The target is a glucosaminidase domain-containing protein from Streptococcus.

Target sequence: MKSIAPASQELAKAYGIKPSIIIAQASLESDFGRTLLARRYDNLFNSKALTGEAFIKLRDSNGQQVSYARYKSYQESISAYLAQLKAGQIGNSNSYRLFVANKNVNTLADVLQSSGFSTSKTYAKDLKSIIKTYQLTDYDK

Starting nanobody, numbered sequentially along its chain: EVQLVESGGGLVQTGDSLRLSCAASGSISSNDIFAWFRQAPGKQRELVARVYGDGLTIYADFAKVRFTISRDTAKQTVYLQMSSLRPEDTAVYYCAVDTRSGSYWGQGTQVTVSS

Predicted complex (target, then binder):
């Protein structure tokens, strides 16, 4: 499995975001790098392809066909995720501000769930568990 | 539902400038990501420029110096200013948008640059 911590740390800090939450989201969404999208296409966040990007069409859990982005590296996936988050393409138009404004990543996890960033009822719990288990706040310093 | 209508294409001469417009209607957010693509005869469609909701722009190498993408959010219109046009810029130019609900394309506008 490729290490994502150095790339996440560099890129997230450039966007004013705590690396720990980005690493946790990447781990959760990619099943720690074991999903097809992560293994074959370096797509850590199940990101949809923008127009003109290389893509692969797969069916989601609802049976709908989705064009997922194909990246050449985990760094490219993280960079694309952060850029789309800042542009308001992920979550809602206020989601980026939540990542920047909330300096405590456990509070941020709760706020993301309560604001509807994910439909998972365990989203905040899962993120917090990953952050604690792997001591991801060490990357936020 | 989103609809995109390109305009401003036509026949021009080498060295001319031309501004393309893309009028967007429907459920458009200020954060949606717009792009211009072009497709020359016998070639694959290629990105010309992209503009993100925060104003970040990305250009293909051939467009970096001569073309400028811009957005007027109040008018829901995206522009491509093209200068120093060359015959190799002859193509159908397409507007596209990436929204949270999906990606949408216009029908294109023809630009023909004569020598």
């Amino acid at each position: 499995m490729k290490s994502i911590a150095p790339a996440s740390q560099e890129l997230a800090k450039a966007y004013g975001i705590k690396p720990s939450i980005i690493i946790a989201q990447a781990s959760l969404e990619s099943d720690f790098g074991r999903t097809l999208l992560a293994r074959r296409y370096d797509n850590l966040f199940n990101s949809k392809a923008l127009t003109g990007e290389a893509f692969i069409k797969l069916r989601d859990s609802n049976g709908q066909q989705v064009s997922y982005a194909r990246y050449k590296s985990y760094q490219e996936s993280i960079s694309a995720y952060l850029a789309q988050l800042k542009a308001g393409q992920i979550g809602n138009s206020n989601s980026y501000r939540l990542f920047v404004a909330n300096k405590n990543v456990n509070t941020l996890a709760d706020v993301l769930q309560s604001s509807g960033f994910s439909t998972s009822k365990t989203y905040a719990k899962d993120l917090k568990s990953i952050i604690k288990t792997y001591q991801l706040t060490d990357y936020d310093k | 539902e989103v609809q995109l209508v390109e305009s401003g294409g036509g026949l021009v001469q080498t060295g001319d400038s031309l501004r393309l417009s893309c009028a967007a209607s429907g459920s458009i957010s200020s954060n949606d990501i717009f792009a211009w693509f072009r497709q020359a005869p016998g070639k694959q469609r290629e990105l010309v420029a992209r503009v993100y909701g925060d104003g970040l722009t990305i250009y293909a190498d051939f467009a970096k110096v001569r073309f400028t993408i811009s957005r007027d959010t109040a008018k829901q219109t995206v522009y491509l200013q093209m200068s120093s046009l060359r015959p190799e810029d002859t193509a159908v130019y397409y507007c596209a948008v990436d929204t949270r609900s999906g990606s949408y394309w216009g029908q294109g506008t023809q630009v023909t640059v004569s020598s």

All structures and binding effects described here are predicted by computation, and none is measured in a laboratory.

## Candidate 1: N31T

What does N31T, in the binder's CDR1 loop, do to binding?

Result: Predicted binding is improved, and this candidate becomes the current lead. Threonine keeps the backbone hydrogen bond to target Q89 and the contact with G88. It gives up target A87, which binder D54 now touches. Its branched side chain may steady the loop, though the contacts alone do not explain the gain.

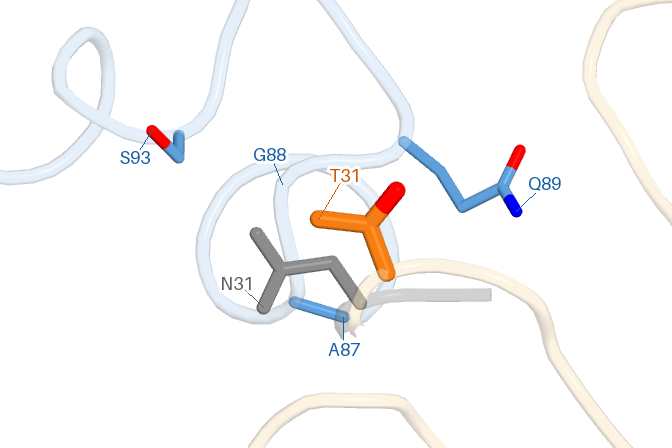
N31T, with the old side chain in gray, the new one in orange, and target A87, G88, Q89 and S93 in blue. Here and below, any dashes link polar atoms that lie close in one sampled model; the discussion ignores those that don't recur across predictions.

## Candidate 2: F34Y and G102D

What happens when F34Y in CDR1 is paired with G102D in CDR3?

Result: The pair is predicted to be helpful, and both replacements carry forward. Neither position is in lasting contact with the target before or after. The effect may be indirect, and it cannot be assigned to either replacement alone.

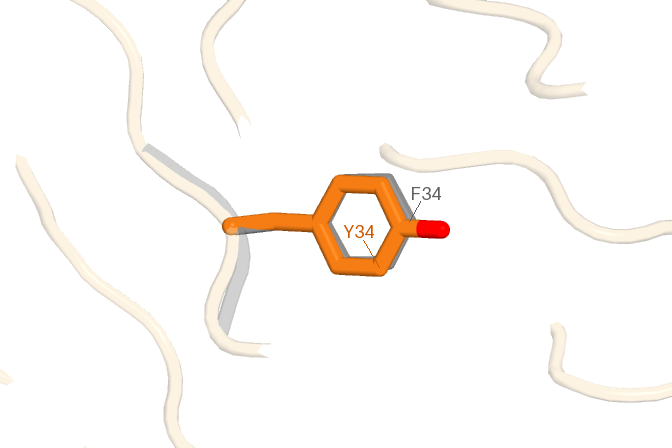
F34Y, with no target residue near enough to be shown.

## Candidate 3: Y52M

How does the binder fare with Y52M, which trades a CDR2 ring for a flexible chain?

Result: The replacement is predicted to weaken binding, so Y52 stays. Tyrosine rests against target L50, A83 and A87, whereas methionine reaches only A87. Binder D98 gains a salt bridge and S103 a hydrogen bond, both with target K48, but D98 loses its backbone hydrogen bond to target Q89. The broad ring probably covers this nonpolar patch better.

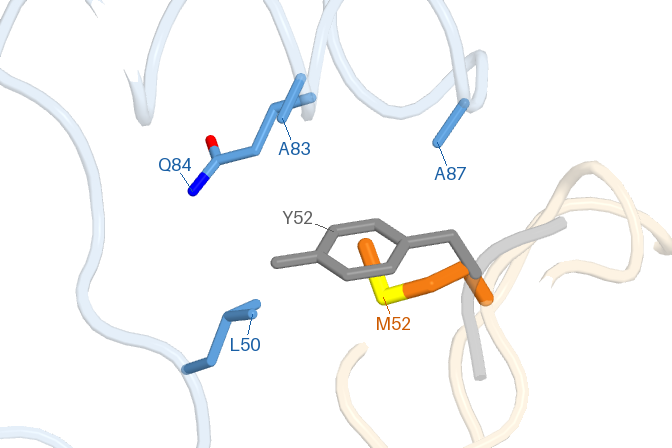
Y52M beside target L50, A83, Q84 and A87.

## Candidate 4: R50L

What follows from R50L, which puts a nonpolar side chain in place of a CDR2 arginine?

Result: Predicted binding is sharply reduced, and the current lead stands. Binder R50 lies against target L50 and hydrogen bonds to the backbone of target T51. With leucine, the binder cannot be placed reliably on the target. Leucine's side chain cannot donate that bond, which is a plausible cause.

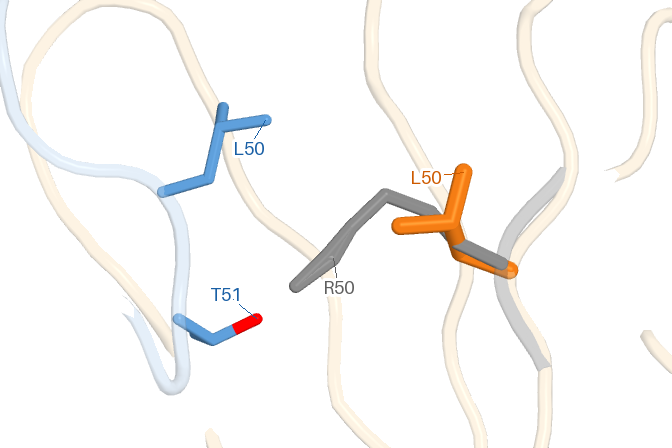
R50L overlaid on the earlier design's pose, with target L50 and T51.

## Candidate 5: T31N

What is the effect of T31N, which restores the original CDR1 asparagine?

Result: This reversal is predicted to be very harmful, and T31 is retained. Threonine touches target G88 and makes a backbone hydrogen bond to Q89, while the variant has no dependable binding geometry. Asparagine makes both contacts in the starting design, so they do not explain so large a drop. Its effect may depend on Y34 and D102, now present in the binder.

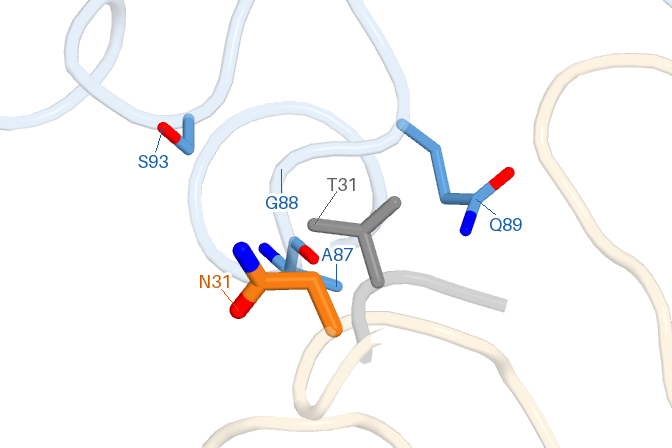
T31N near target A87, G88, Q89 and S93.

## Candidate 6: R50M and D98T

How do R50M in CDR2 and D98T in CDR3 act together?

Result: They are predicted to weaken binding greatly, and neither is kept. In the current lead, binder R50 and D98 both touch target L50 and hydrogen bond to the T51 backbone. D98 also bonds to the target's T51 side chain and has a backbone bond to Q89. The variant yields no trustworthy complex, possibly because this polar network is disrupted, but the two effects cannot be separated.

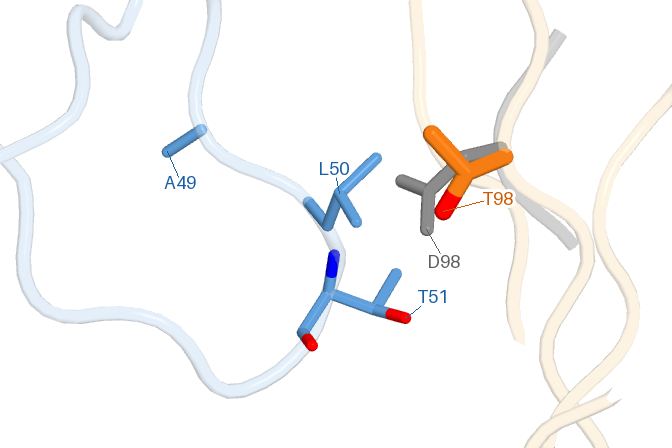
D98T superimposed on the earlier design's pose, with target A49, L50 and T51.

## Candidate 7: I28T

Does I28T, a smaller and more polar residue in CDR1, change anything?

Result: It is predicted to strengthen binding and joins the current lead. Neither isoleucine nor threonine has a persistent target contact here, so the interface offers no direct explanation. An effect on the loop's shape or its exposure to water is possible.

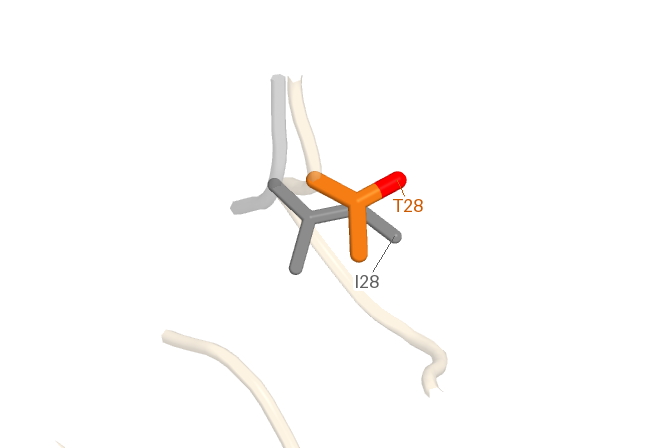
I28T, with no target residue within drawing range.

## Candidate 8: D54F and S101G

What comes of combining D54F in CDR2 with S101G in CDR3?

Result: Predicted binding is improved, and both replacements enter the current lead. Binder D54 touches target K86 and A87 and forms a salt bridge with K86. Phenylalanine gives up the bridge but spreads across target Y15, A83, K86 and A87, all in helices. Target A87 also gains contact with binder T31 and I33 while losing binder Y52.

At binder position 101, serine only grazes target K48, and glycine has no lasting contact. Wider nonpolar packing by F54 is a reasonable explanation, but glycine could also help CDR3 settle, and neither replacement is tested alone.

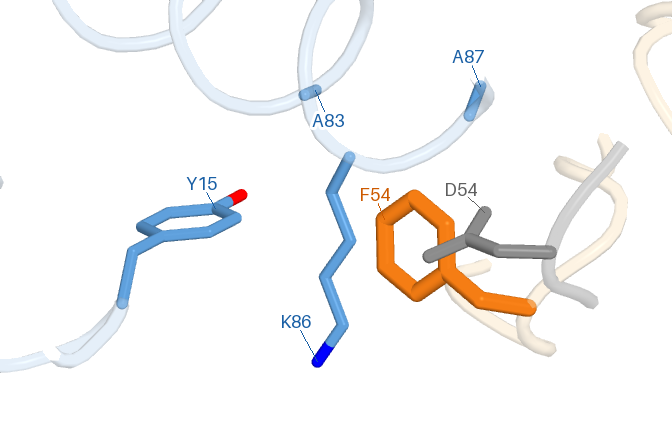
D54F among target Y15, A83, K86 and A87.

## Candidate 9: F54Y

What if F54Y adds a hydroxyl to that CDR2 ring?

Result: The replacement is predicted to be harmless, with binding about unchanged, and the current lead keeps F54. Tyrosine still sits against target A83, K86 and A87. It gains a hydrogen bond to the A83 backbone and loses contact with target Y15, changes that may roughly cancel.

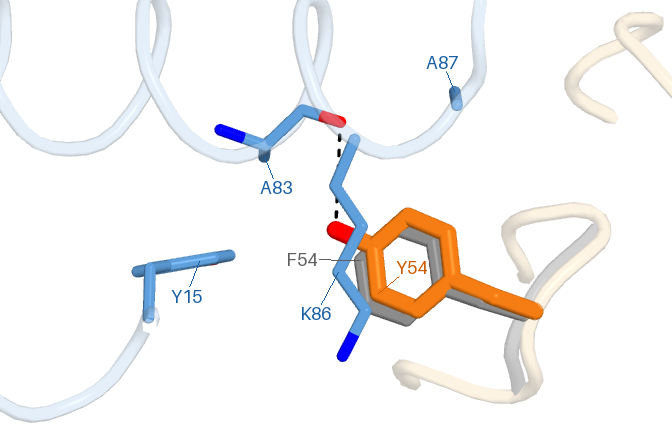
F54Y with target Y15, A83, K86 and A87.

## Candidate 10: R100T

How does shortening a CDR3 side chain through R100T affect the design?

Result: Predicted binding is reduced, so R100 remains. Arginine lies along target Q89 and hydrogen bonds to the backbone of G88 and G91. Threonine preserves only the Q89 contact, probably because it is too short to reach the carbonyls of this target loop.

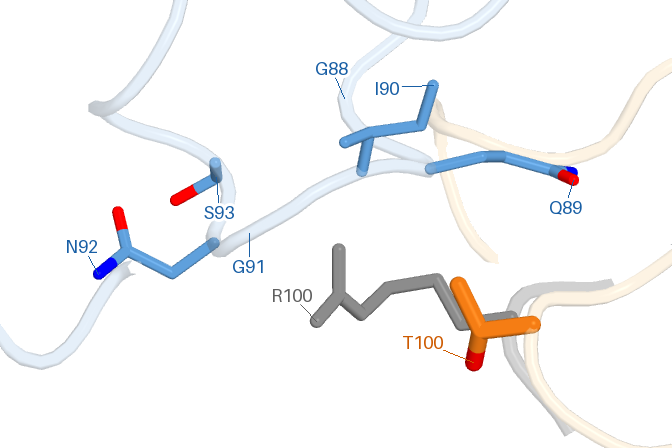
R100T beside target G88, Q89, I90, G91, N92 and S93.

## Candidate 11: T31L and R50N

What do T31L in CDR1 and R50N in CDR2 do as a pair?

Result: The combination is predicted to be very harmful and is dropped. Binder T31 normally meets target A87, G88 and Q89, while binder R50 touches target L50 and hydrogen bonds to T51. The variant's placement is too uncertain to assign contacts. Leucine may crowd its site and asparagine may fall short of T51, but either could account for the loss.

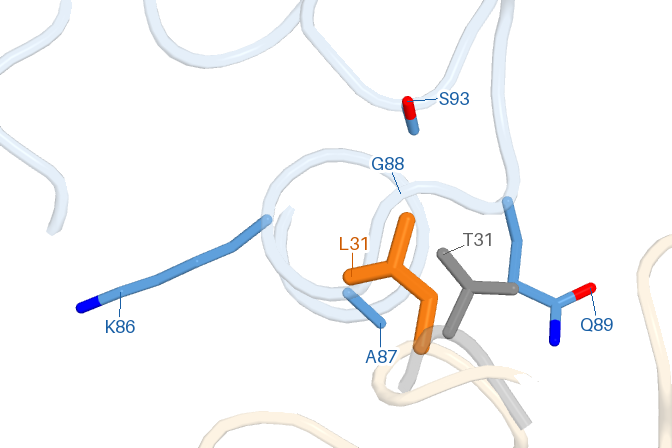
T31L placed on the earlier design's pose, with target K86, A87, G88, Q89 and S93.

## Candidate 12: D98N

What happens when D98N turns a CDR3 carboxylate into an amide of similar size?

Result: Predicted binding is greatly reduced, and D98 stays. Aspartate sits against target L50 and T51, hydrogen bonds to both the backbone and side chain of T51, and makes a backbone bond to Q89. No reliable bound arrangement emerges with asparagine. It removes the charge and swaps an acceptor oxygen for a donor group, which suggests that matching the size is not enough.

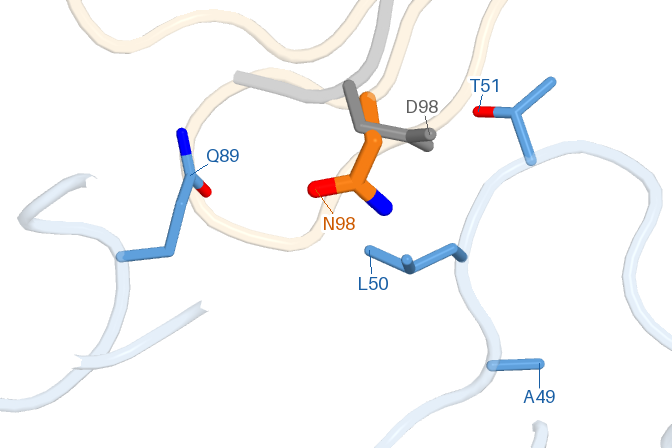
D98N near target A49, L50, T51 and Q89.

## Candidate 13: R50Y

How does the design respond to R50Y, which brings another aromatic residue into CDR2?

Result: This replacement is predicted to weaken binding severely and is not adopted. Arginine touches target L50 and bonds to the backbone and side chain of T51, whereas the variant cannot be positioned with confidence. Tyrosine can donate a hydrogen bond, but its rigid, uncharged ring probably cannot reproduce arginine's geometry.

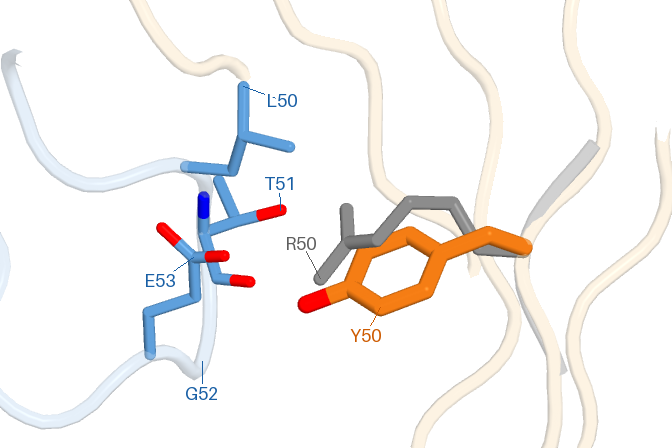
R50Y overlaid on the earlier design's pose, with target L50, T51, G52 and E53.

## Candidate 14: I33E

What does a negative charge in CDR1, introduced by I33E, do?

Result: I33E is predicted to be very harmful, leaving the current lead in place. Isoleucine nestles among target L50, A87 and Q89, and the glutamate variant has no well-defined bound position. A likely reason is the cost of stripping water from a charge in a largely nonpolar site.

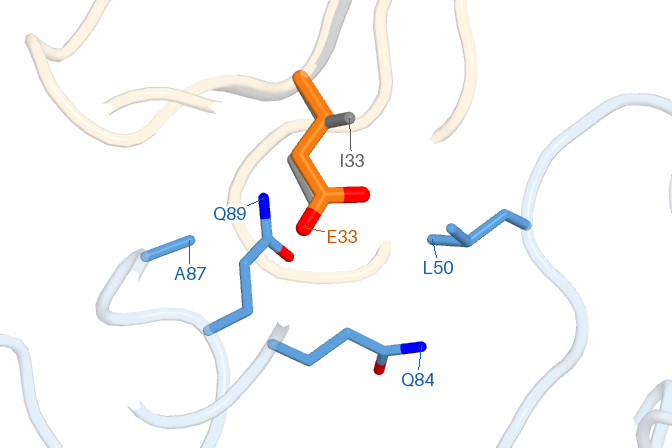
I33E superimposed on the earlier design's pose, with target L50, Q84, A87 and Q89.

## Candidate 15: R50W and Y52M

What is the outcome of making R50W and Y52M together in CDR2?

Result: Predicted binding is much reduced, and both are discarded. In the current lead, binder R50 engages target L50 and T51, and binder Y52 touches target A83. The variant gives no credible complex to compare. Y52M is already unfavorable alone in an earlier lead, and bulky tryptophan may add to that by disrupting the bonds to T51.

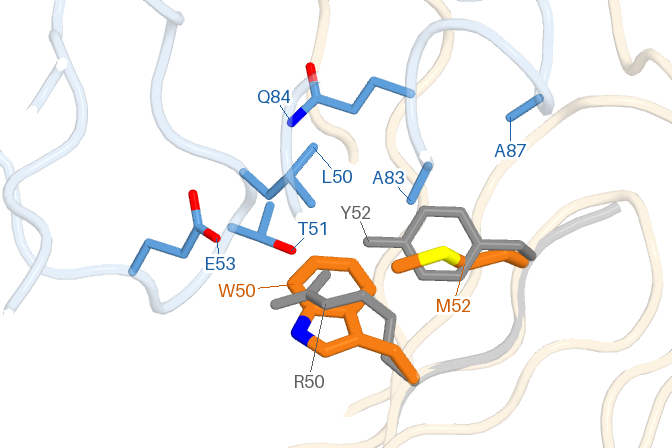
R50W and Y52M placed on the earlier design's pose, with target L50, T51, E53, A83, Q84 and A87.

## Candidate 16: T31A and Y52F

How do T31A in CDR1 and Y52F in CDR2, each removing a hydroxyl, affect binding?

Result: Together they are predicted to weaken binding greatly, so neither carries forward. Binder T31 lies against target A87 and G88 with a backbone bond to Q89, and binder Y52 meets target A83. Where the variant sits is uncertain. Neither hydroxyl has an evident hydrogen bond to the target, so the contacts do not explain the size of the loss or show which replacement causes it.

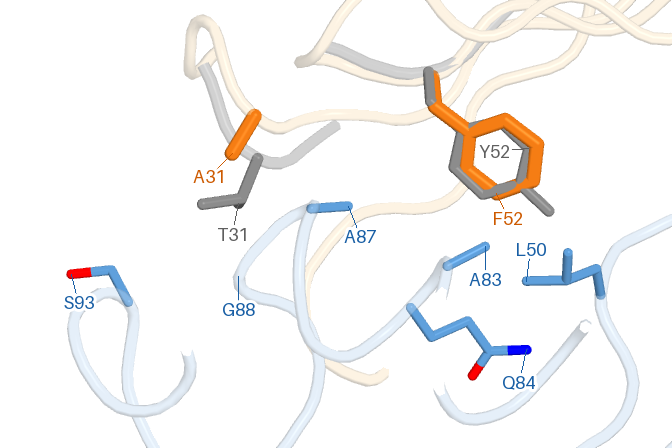
T31A and Y52F overlaid on the earlier design's pose, with target L50, A83, Q84, A87, G88 and S93.

## Candidate 17: D98I

What happens with D98I, a branched nonpolar residue in CDR3?

Result: It is predicted to be very harmful, and the current lead keeps D98. Aspartate contacts target L50, T51 and Q89, while the isoleucine variant has no dependable placement. Its side chain cannot accept hydrogen bonds from T51, which fits the inference from D98N that this site favors a carboxylate.

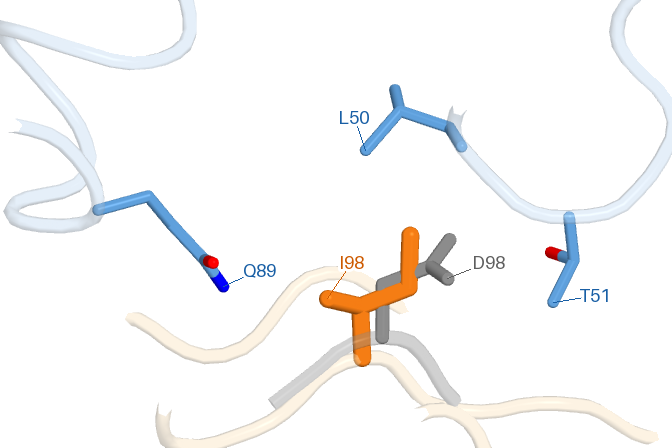
D98I superimposed on the earlier design's pose, with target L50, T51 and Q89.

## Which design is best overall?

Candidate 8 is the best, carrying I28T, N31T, F34Y, D54F, S101G and G102D. Its predicted binding is greatly improved over the start, and its interface is modelled with confidence.

Final sequence: EVQLVESGGGLVQTGDSLRLSCAASGSTSSTDIYAWFRQAPGKQRELVARVYGFGLTIYADFAKVRFTISRDTAKQTVYLQMSSLRPEDTAVYYCAVDTRGDSYWGQGTQVTVSS

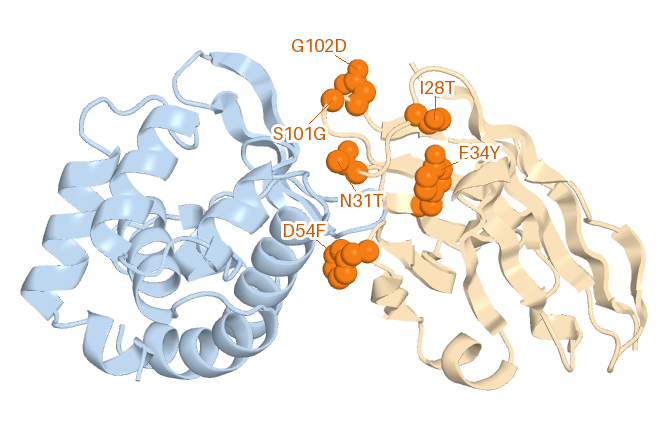
The whole final complex, with the target in pale blue, the binder in pale orange and side chains that differ from the start as orange spheres.

## What does this target want from a binder?

Around target L50 and T51, the predictions favor precise hydrogen bonding from an arginine at binder position 50 and an aspartate at 98, with framework residues F37 and W105 resting against T51. Along the target's A87 to G91 stretch, they favor threonine at binder position 31, nonpolar isoleucine at 33 and a long hydrogen bond donor, arginine, at 100.

On the helical patch around target A83, aromatic rings fare best: tyrosine at binder position 52, and phenylalanine or tyrosine at 54, both tested only alongside G101. Binder T28 and the pair Y34 and D102 are also favored, despite having no steady target contact.

The predictions argue against replacing binder R50 or D98, even with a close relative such as asparagine at 98. They also disfavor a negative charge at 33, a return to asparagine at 31, methionine at 52 and a short side chain at 100.